# Designing a minibinder against a HigA antidote protein

The target is a HigA family addiction module antidote protein from Oscillatoriaceae, or possibly one domain of it.

Target sequence: MSVSQLRLLPVHPGEVLFEDFLKPTNMSAKELAAALKVSDGEIAAIINGEGGIEANIALRLARFFGTSEEVWMNLQSRYELEVAKDSLKEAIEREVVPFKT

Its site spans the N-terminal segment and several helices and loops, mixing hydrophobic and charged side chains. The binder has 87 residues in three helices.

Starting binder: SEEEEKRIKVLRKMERFMIVLHNLIGFLPKPGEPGIKIALEMEEKMEEMFKEYGFDEEEDFEEYREKWKRLKEKLEAYLKKLEAEAQ

Here is the predicted structure of the unmutated complex.
Amino acid sequence: MSVSQLRLLPVHPGEVLFEDFLKPTNMSAKELAAALKVSDGEIAAIINGEGGIEANIALRLARFFGTSEEVWMNLQSRYELEVAKDSLKEAIEREVVPFKT
Amino acid sequence: SEEEEKRIKVLRKMERFMIVLHNLIGFLPKPGEPGIKIALEMEEKMEEMFKEYGFDEEEDFEEYREKWKRLKEKLEAYLKKLEAEAQ
């Protein structure tokens, strides 16, 4: 099995949050939501891959975990591009002519 | 198989770590912040996963090992820069 097969499913920032930040510290999503002063539903949606990390949550996560907010925004941006490339790249290459310099 | 499924889960974890570590490079957390500790722990775990599951020896993973090697070098250089700036 090749490593390229691992990229068939883009990595959602919620997976990173849950698997690599919450589970290692034994913190529940509910505890995180309380700590960030946001709704349980918003955190649950992110962890389940149903909602993205936007600037408000990125700022709160950065303060809470001691990362930069760019870490979270970049995870979100990367995810959005990977999803879009899987479905749109060929059409865009066909429809959009590069700017001539 | 059950063993192949376990290997796939480990490789997914390694890919997550690669993505997180890549995003940490170039964003200057203050020395002593949890983000630096997280990066060091992820680097250590990446090395353990490569050795424990034999990925460092398999030919099919040569490109992946080279990506990790380059990222590790960048991460270590970045951490040295942060340490120097804190003095």

All structures and binding effects here are computed predictions, not experimental findings. Every mutation is in the binder, and each mutant is compared with the template, the best design so far.

## L11→W and Y64→F

Problem: L11 in helix 1 rests on target L6, and Y64 in helix 3 on target V3. Which way does predicted binding move with L11→W and Y64→F?

Solution: It stays about flat, and the template stands. W11 reaches target V3 and L8 while F64 loses steady contact, so gain and loss may cancel.

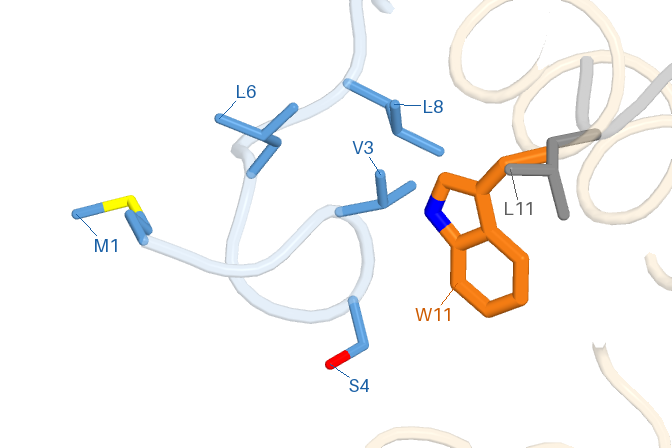
L11→W near target V3, L6 and L8, with the old side chain gray, the new one orange and target residues blue. These views use one predicted model apiece and draw its polar contacts as dashes; some don't hold up in repeat predictions, and the text doesn't count them.

## G35→D and F61→M

Problem: G35 in helix 2 makes a backbone hydrogen bond with target G66, and F61 touches target V3. Are G35→D and F61→M likely to harm binding?

Solution: No, they are likely neutral and are not kept. D35 hydrogen-bonds to target S68 instead, M61 still touches target V3, and binder E15 loses its salt bridge to target R78.

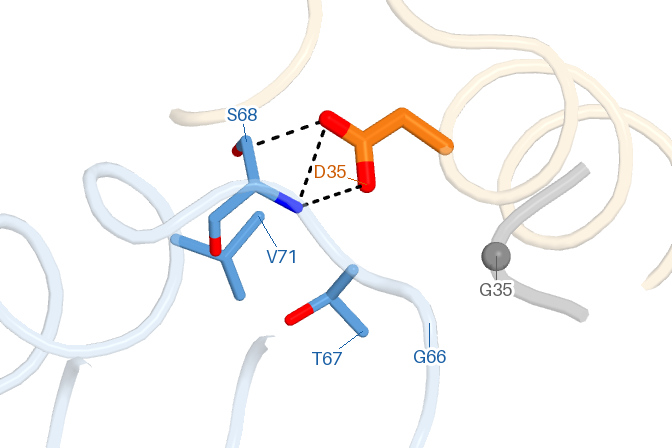
G35→D beside target G66, T67 and S68.

## R12→H, N23→A and F27→Q

Problem: In helix 1, R12 bonds to the target's L9 and P10 backbone and pairs with its E15. N23 grazes target V71, N74 and L75, and F27 lies against target E70. Are R12→H, N23→A and F27→Q an upgrade?

Solution: Yes, a predicted upgrade, and this mutant becomes the template. H12 hydrogen-bonds to target E15, A23 nestles against target L75, and Q27 hydrogen-bonds to target S68. Glutamine may suit that polar spot better than phenylalanine, but no mutation can be credited alone.

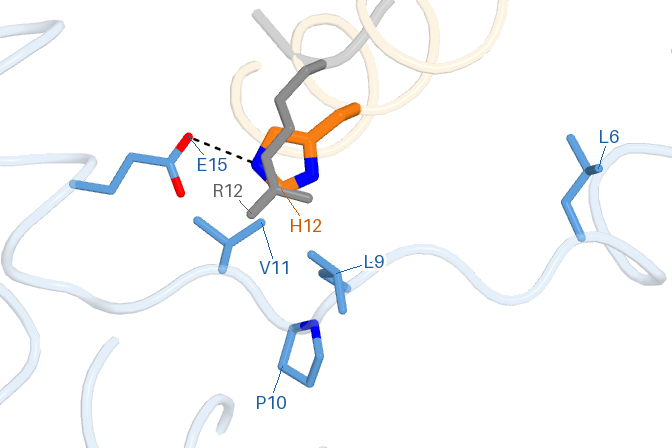
R12→H near target L9, P10 and E15.

## R16→Q and Y64→W

Problem: R16 in helix 1 lies across target V11, V16 and E19 and forms salt bridges with target E15 and D20. Y64 touches target V3. What is the call on R16→Q and Y64→W: keep, cut or indifferent?

Solution: Cut; predicted binding worsens sharply. No reliable pose emerges. Losing a positive charge among acidic residues is a plausible cause, though W64 may contribute.

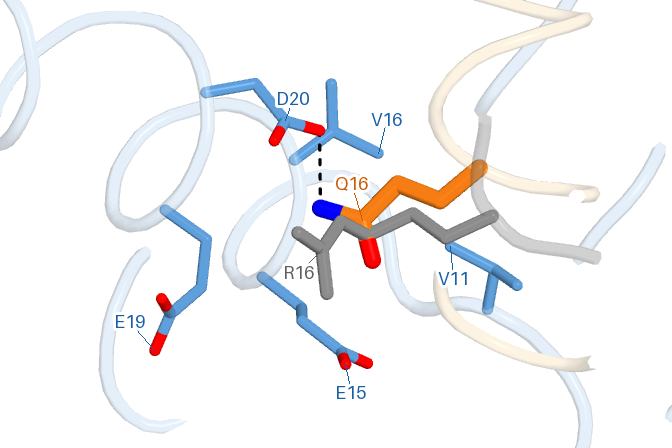
R16→Q near target E15, E19 and D20.

## Q27→E, L28→R and D60→H

Problem: Q27 hydrogen-bonds to target S68, L28 touches target T67, and D60 bonds to the target's M1 backbone. Where do Q27→E, L28→R and D60→H take predicted binding?

Solution: Downward, so the template stands. R28 and H60 make no steady contact. E27 keeps one bond to target S68 but loses the backbone one, and may be repelled by target E70.

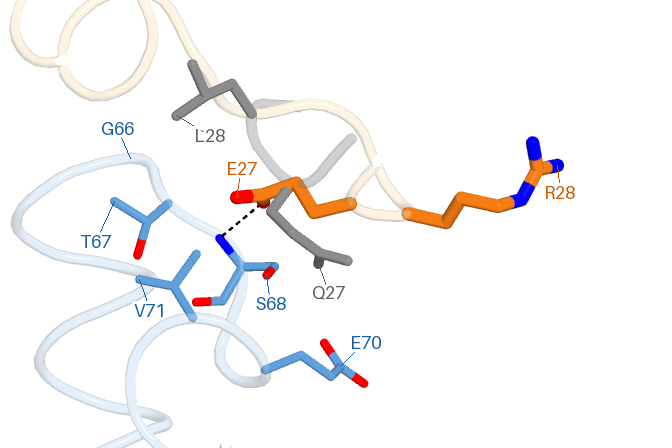
Q27→E and L28→R near target T67, S68 and E70.

## E15→K and G32→E

Problem: Binder E15 touches target L8 and pairs with target R78, while G32, in a loop, has no steady contact. Are E15→K and G32→E likely to be harmful?

Solution: No, they are likely beneficial, and both enter the template. K15 bonds to the target's L8 and L9 backbone, touches its V11 and forms a salt bridge with its E82. Lysine can donate hydrogen bonds to backbone carbonyls, which glutamate cannot. E32 makes no steady contact, so K15 is the likelier contributor.

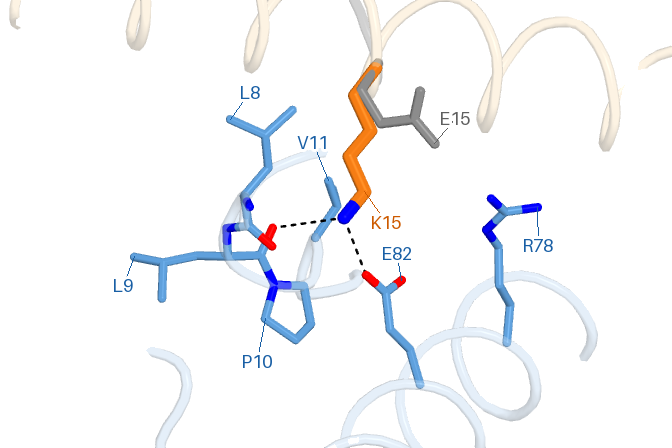
E15→K among target L8, L9, R78 and E82.

## E3→P and I8→R

Problem: Early in helix 1, E3 has no steady contact and I8 rests on target L6. Do E3→P and I8→R make an upgrade?

Solution: No, more of a predicted sidegrade, and neither is kept. P3 stays clear and R8 only brushes target L6 and L8, suggesting that both positions are peripheral.

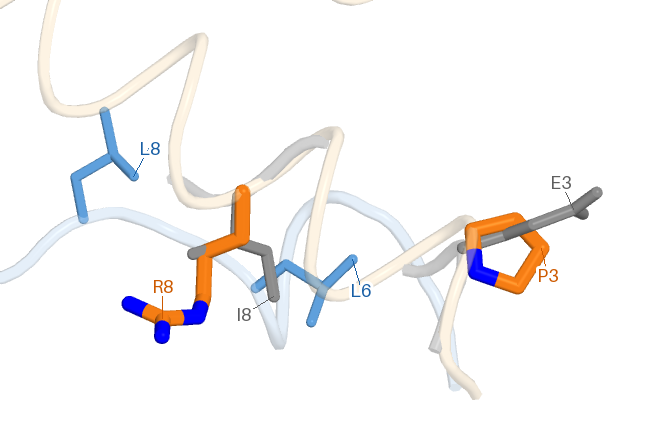
I8→R and E3→P, with target L6 and L8.

## R16→Q, F17→S and E59→A

Problem: R16 pairs with target E15 and D20, F17 grazes target D20, and E59 has no steady contact. Keep, cut or indifferent on R16→Q, F17→S and E59→A?

Solution: Cut; modelled binding falls steeply. Q16 hydrogen-bonds to target D20 but cannot form salt bridges, and S17 and A59 make no steady contact. Binder K13 now pairs with target D20, apparently without compensating.

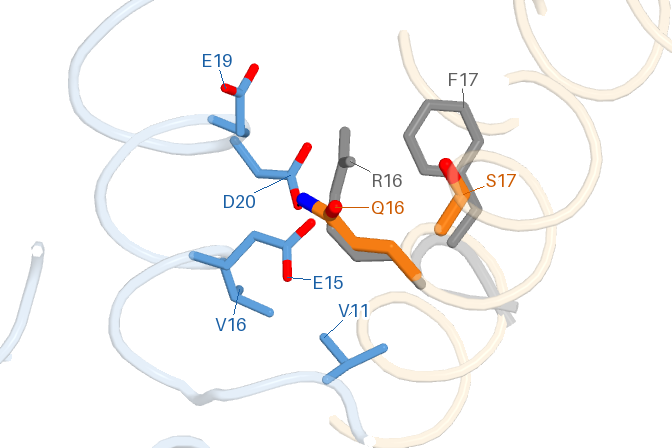
R16→Q and F17→S near target E15 and D20.

## L11→Y and V20→F

Problem: L11 touches target L8, and V20, midway along helix 1, meets target V16. Which direction does predicted binding move with L11→Y and V20→F?

Solution: Far downward, so both are dropped. Y11 touches target V3 and L6, and F20 reaches target V16, F21 and V71. However, binder L24 loses target V71 and Q27 loses its backbone bond to target S68. The larger ring at 20 may wedge the helix out of place.

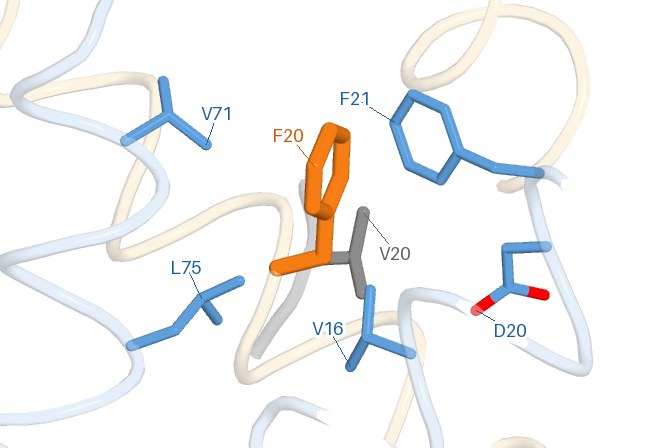
V20→F among target V16, F21 and V71.

## H12→Y and R16→Y

Problem: H12 hydrogen-bonds to target E15, and R16 bridges target E15 and D20. Are H12→Y and R16→Y likely to hurt binding?

Solution: Yes, likely very harmful, and the template stands. Y12 hydrogen-bonds to target E15 and Y16 to target D20, but both salt bridges vanish. Neutral donors seem a poor substitute for charge here.

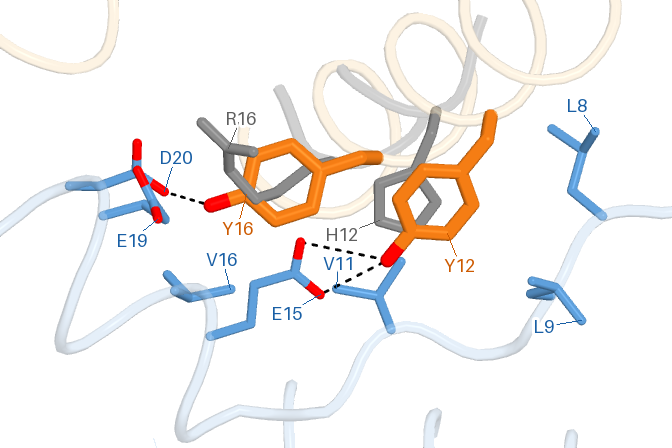
R16→Y and H12→Y near target L9, E15 and D20.

## R16→E, F17→L and E63→H

Problem: R16 sits among target E15, E19 and D20, while F17 skims target D20 and E63 skims target S4. Are R16→E, F17→L and E63→H an upgrade?

Solution: No, a large predicted downgrade, and all are discarded. The model finds no dependable pose, plausibly because the target's acidic patch repels E16.

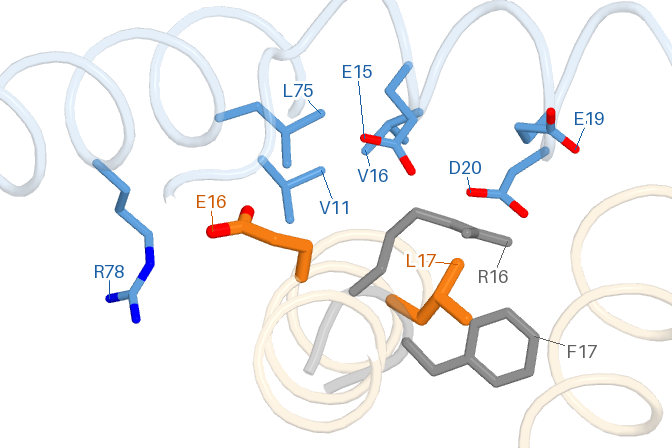
R16→E and F17→L near target E15, E19 and D20.

## I38→K and D60→T

Problem: I38 in helix 2 leans on target F21, and D60 lightly touches target M1, S2 and V3. What is the call on I38→K and D60→T?

Solution: Cut; expected binding is much weaker. K38 still touches target F21 and bonds to the target's D20 backbone, T60 meets target R7, and binder Q27 loses both bonds to target S68. Burying a charge against an aromatic ring may be costly, though T60 could share the blame.

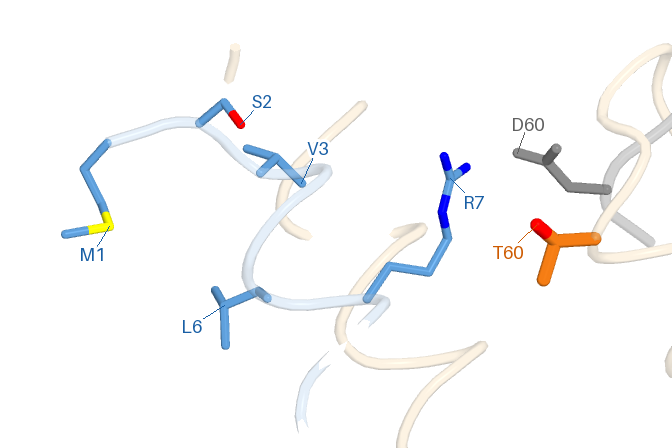
D60→T near target M1, S2, V3 and R7.

## P34→R and M42→I

Problem: In helix 2, P34 rests on target F65 and M42 on target D20. How does predicted binding move with P34→R and M42→I?

Solution: Upward, giving a new template. R34 keeps the contact with target F65 and hydrogen-bonds to the target's R63 and F64 backbone, while I42 still touches target D20. Arginine probably suits the exposed carbonyls at this helix end, though nearby contacts also shift.

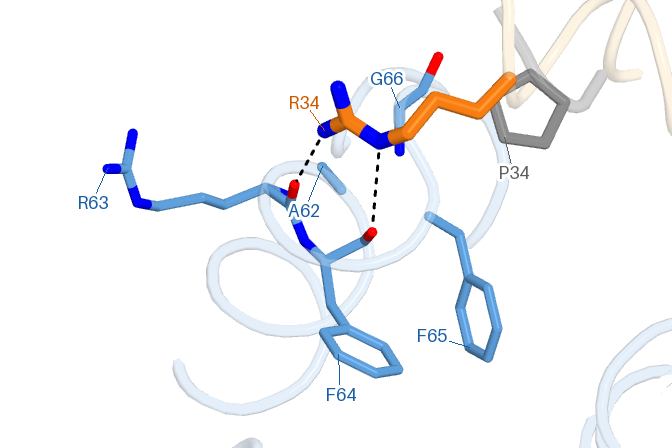
P34→R beside target R63, F64 and F65.

## R16→P and A23→K

Problem: R16 pairs with target E15 and D20, and A23 sits against target L75. Are R16→P and A23→K likely to be harmful?

Solution: Yes, likely severely so, and neither is kept. No convincing pose appears. Proline removes the charge and may kink helix 1, while lysine may crowd target L75.

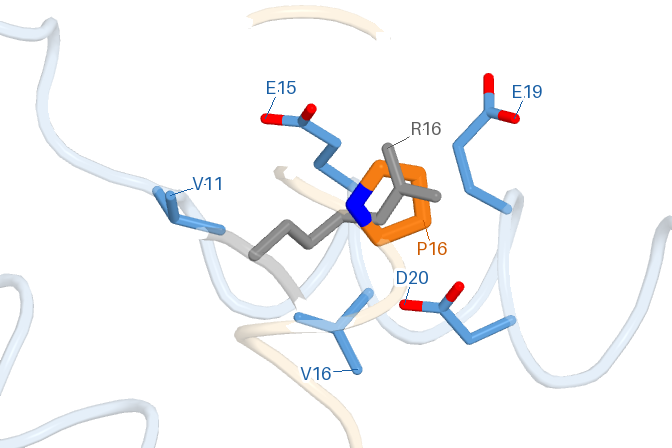
R16→P laid onto the template's pose, near target E15, E19 and D20.

## P31→H and R34→F

Problem: Loop residue P31 touches target T67, and R34 bonds to the target's R63 and F64 backbone. Do P31→H and R34→F amount to an upgrade?

Solution: No, a predicted downgrade, so the template stands. H31 bonds to the target's S68 backbone, and F34 contacts target F21, T25 and F65. These gains apparently fail to repay the hydrogen bonds lost by binder positions 27, 34 and 35.

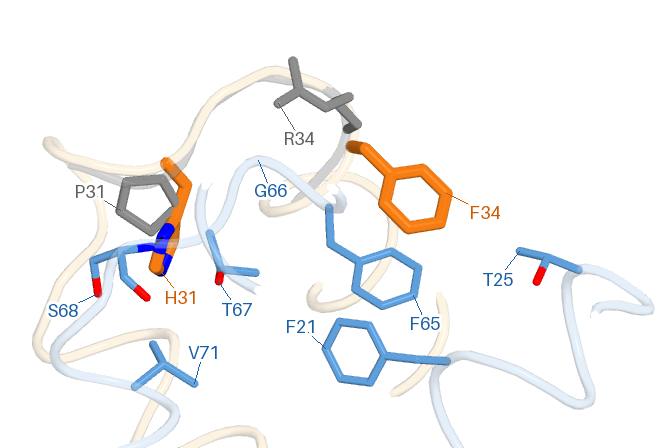
R34→F and P31→H near target F21, F65, T67 and S68.

## E32→P, R34→Q and F61→Y

Problem: E32 now makes a backbone hydrogen bond with target G66, R34 bonds to target R63 and F64, and F61 touches target V3. Keep, cut or indifferent on E32→P, R34→Q and F61→Y?

Solution: Cut; computed binding drops heavily. Y61 retains its contact, but Q34 only grazes target F65 and G66. P32, which has no backbone NH, loses the bond to target G66, and binder K30 loses a salt bridge to target E70. These losses probably add up.

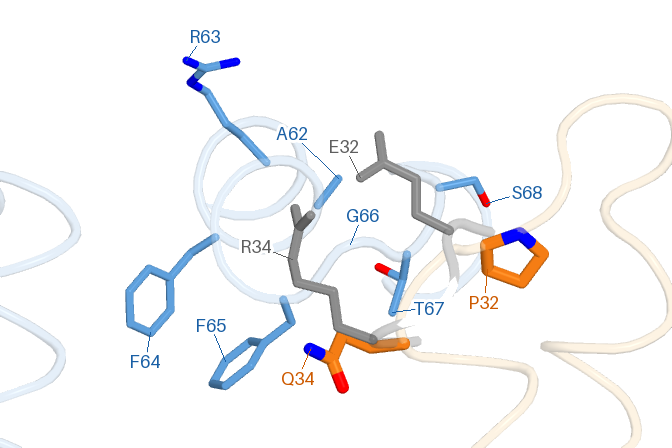
R34→Q and E32→P near target R63, F64, G66 and T67.

## I8→R, F17→L and P31→L

Problem: I8 brushes target L8, F17 brushes target D20, and P31 rests on target T67. Which way do I8→R, F17→L and P31→L send predicted binding?

Solution: Upward, and all three join the template. R8 and L17 hardly meet the target, and L31 still rests on target T67. The contacts do not explain the gain.

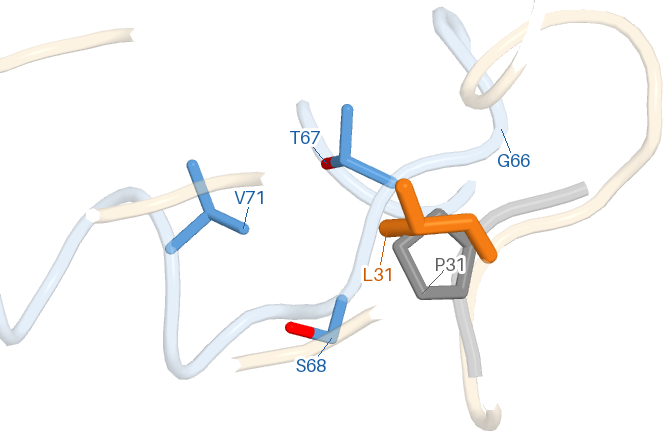
P31→L beside target G66, T67 and S68.

## R7→Y, L11→I and R34→Q

Problem: R7 skims target M1, L11 contacts target V3, L6 and L8, and R34 bonds to target R63 and F64. Are R7→Y, L11→I and R34→Q likely to harm binding?

Solution: Yes, they are likely harmful and are dropped. Y7 gains a bond to the target's M1 backbone, but I11 loses target V3, and binder K15 loses its bond to target L8. Q34 again makes neither of arginine's bonds, perhaps because it is too short.

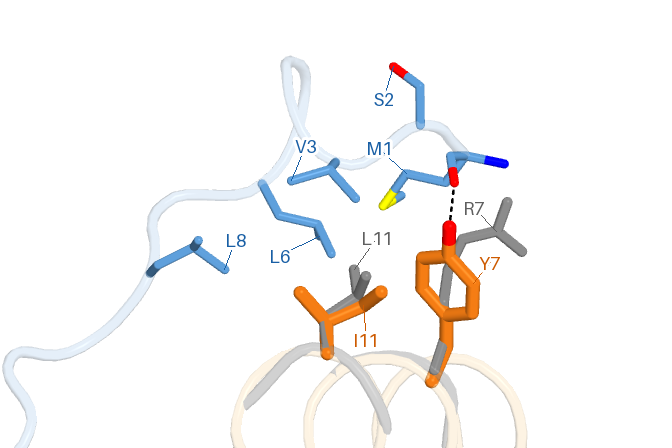
L11→I and R7→Y near target M1, V3, L6 and L8.

## The final design

The best design carries I8→R, R12→H, E15→K, F17→L, N23→A, F27→Q, P31→L, G32→E, P34→R and M42→I. It is predicted to bind far better than the starting binder, with a confidently modelled interface.

Final sequence: SEEEEKRRKVLHKMKRLMIVLHALIGQLPKLEERGIKIALEIEEKMEEMFKEYGFDEEEDFEEYREKWKRLKEKLEAYLKKLEAEAQ

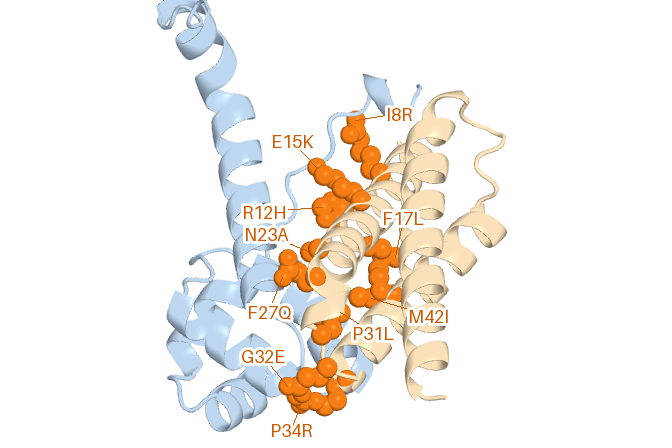
The final complex, with the target pale blue, the binder pale orange and side chains that differ from the start as orange spheres.

## What this target wants

The predictions favor long, positive side chains at three binder positions. R16 pairs with target E15 and D20, and every mutant replacing it fares far worse, although none changes it alone. K15 reaches target E82 and the target's L8 and L9 backbone. R34 bonds to the target's R63 and F64 backbone, and mutants with glutamine or phenylalanine there fall behind.

Around these, the models favor modest hydrophobic residues: binder L11 on the target's N-terminal segment, I19 on target V11, V20 and I38 on target F21, A23 on target L75, and L24 on target V71. Binder F61 and Y64 cover target V3. Polar partners complete the interface, with H12 bonding to target E15, Q27 to target S68, K30 to target E70, and the E32 backbone to target G66.

The predictions argue against neutral or acidic residues at binder position 16. More tentatively, since the mutations come in groups, they disfavor a bulky ring at 20, lysine at 23 or 38, glutamate at 27 and proline at 32. New contacts alone are a poor guide, as they often come at the expense of existing hydrogen bonds and salt bridges.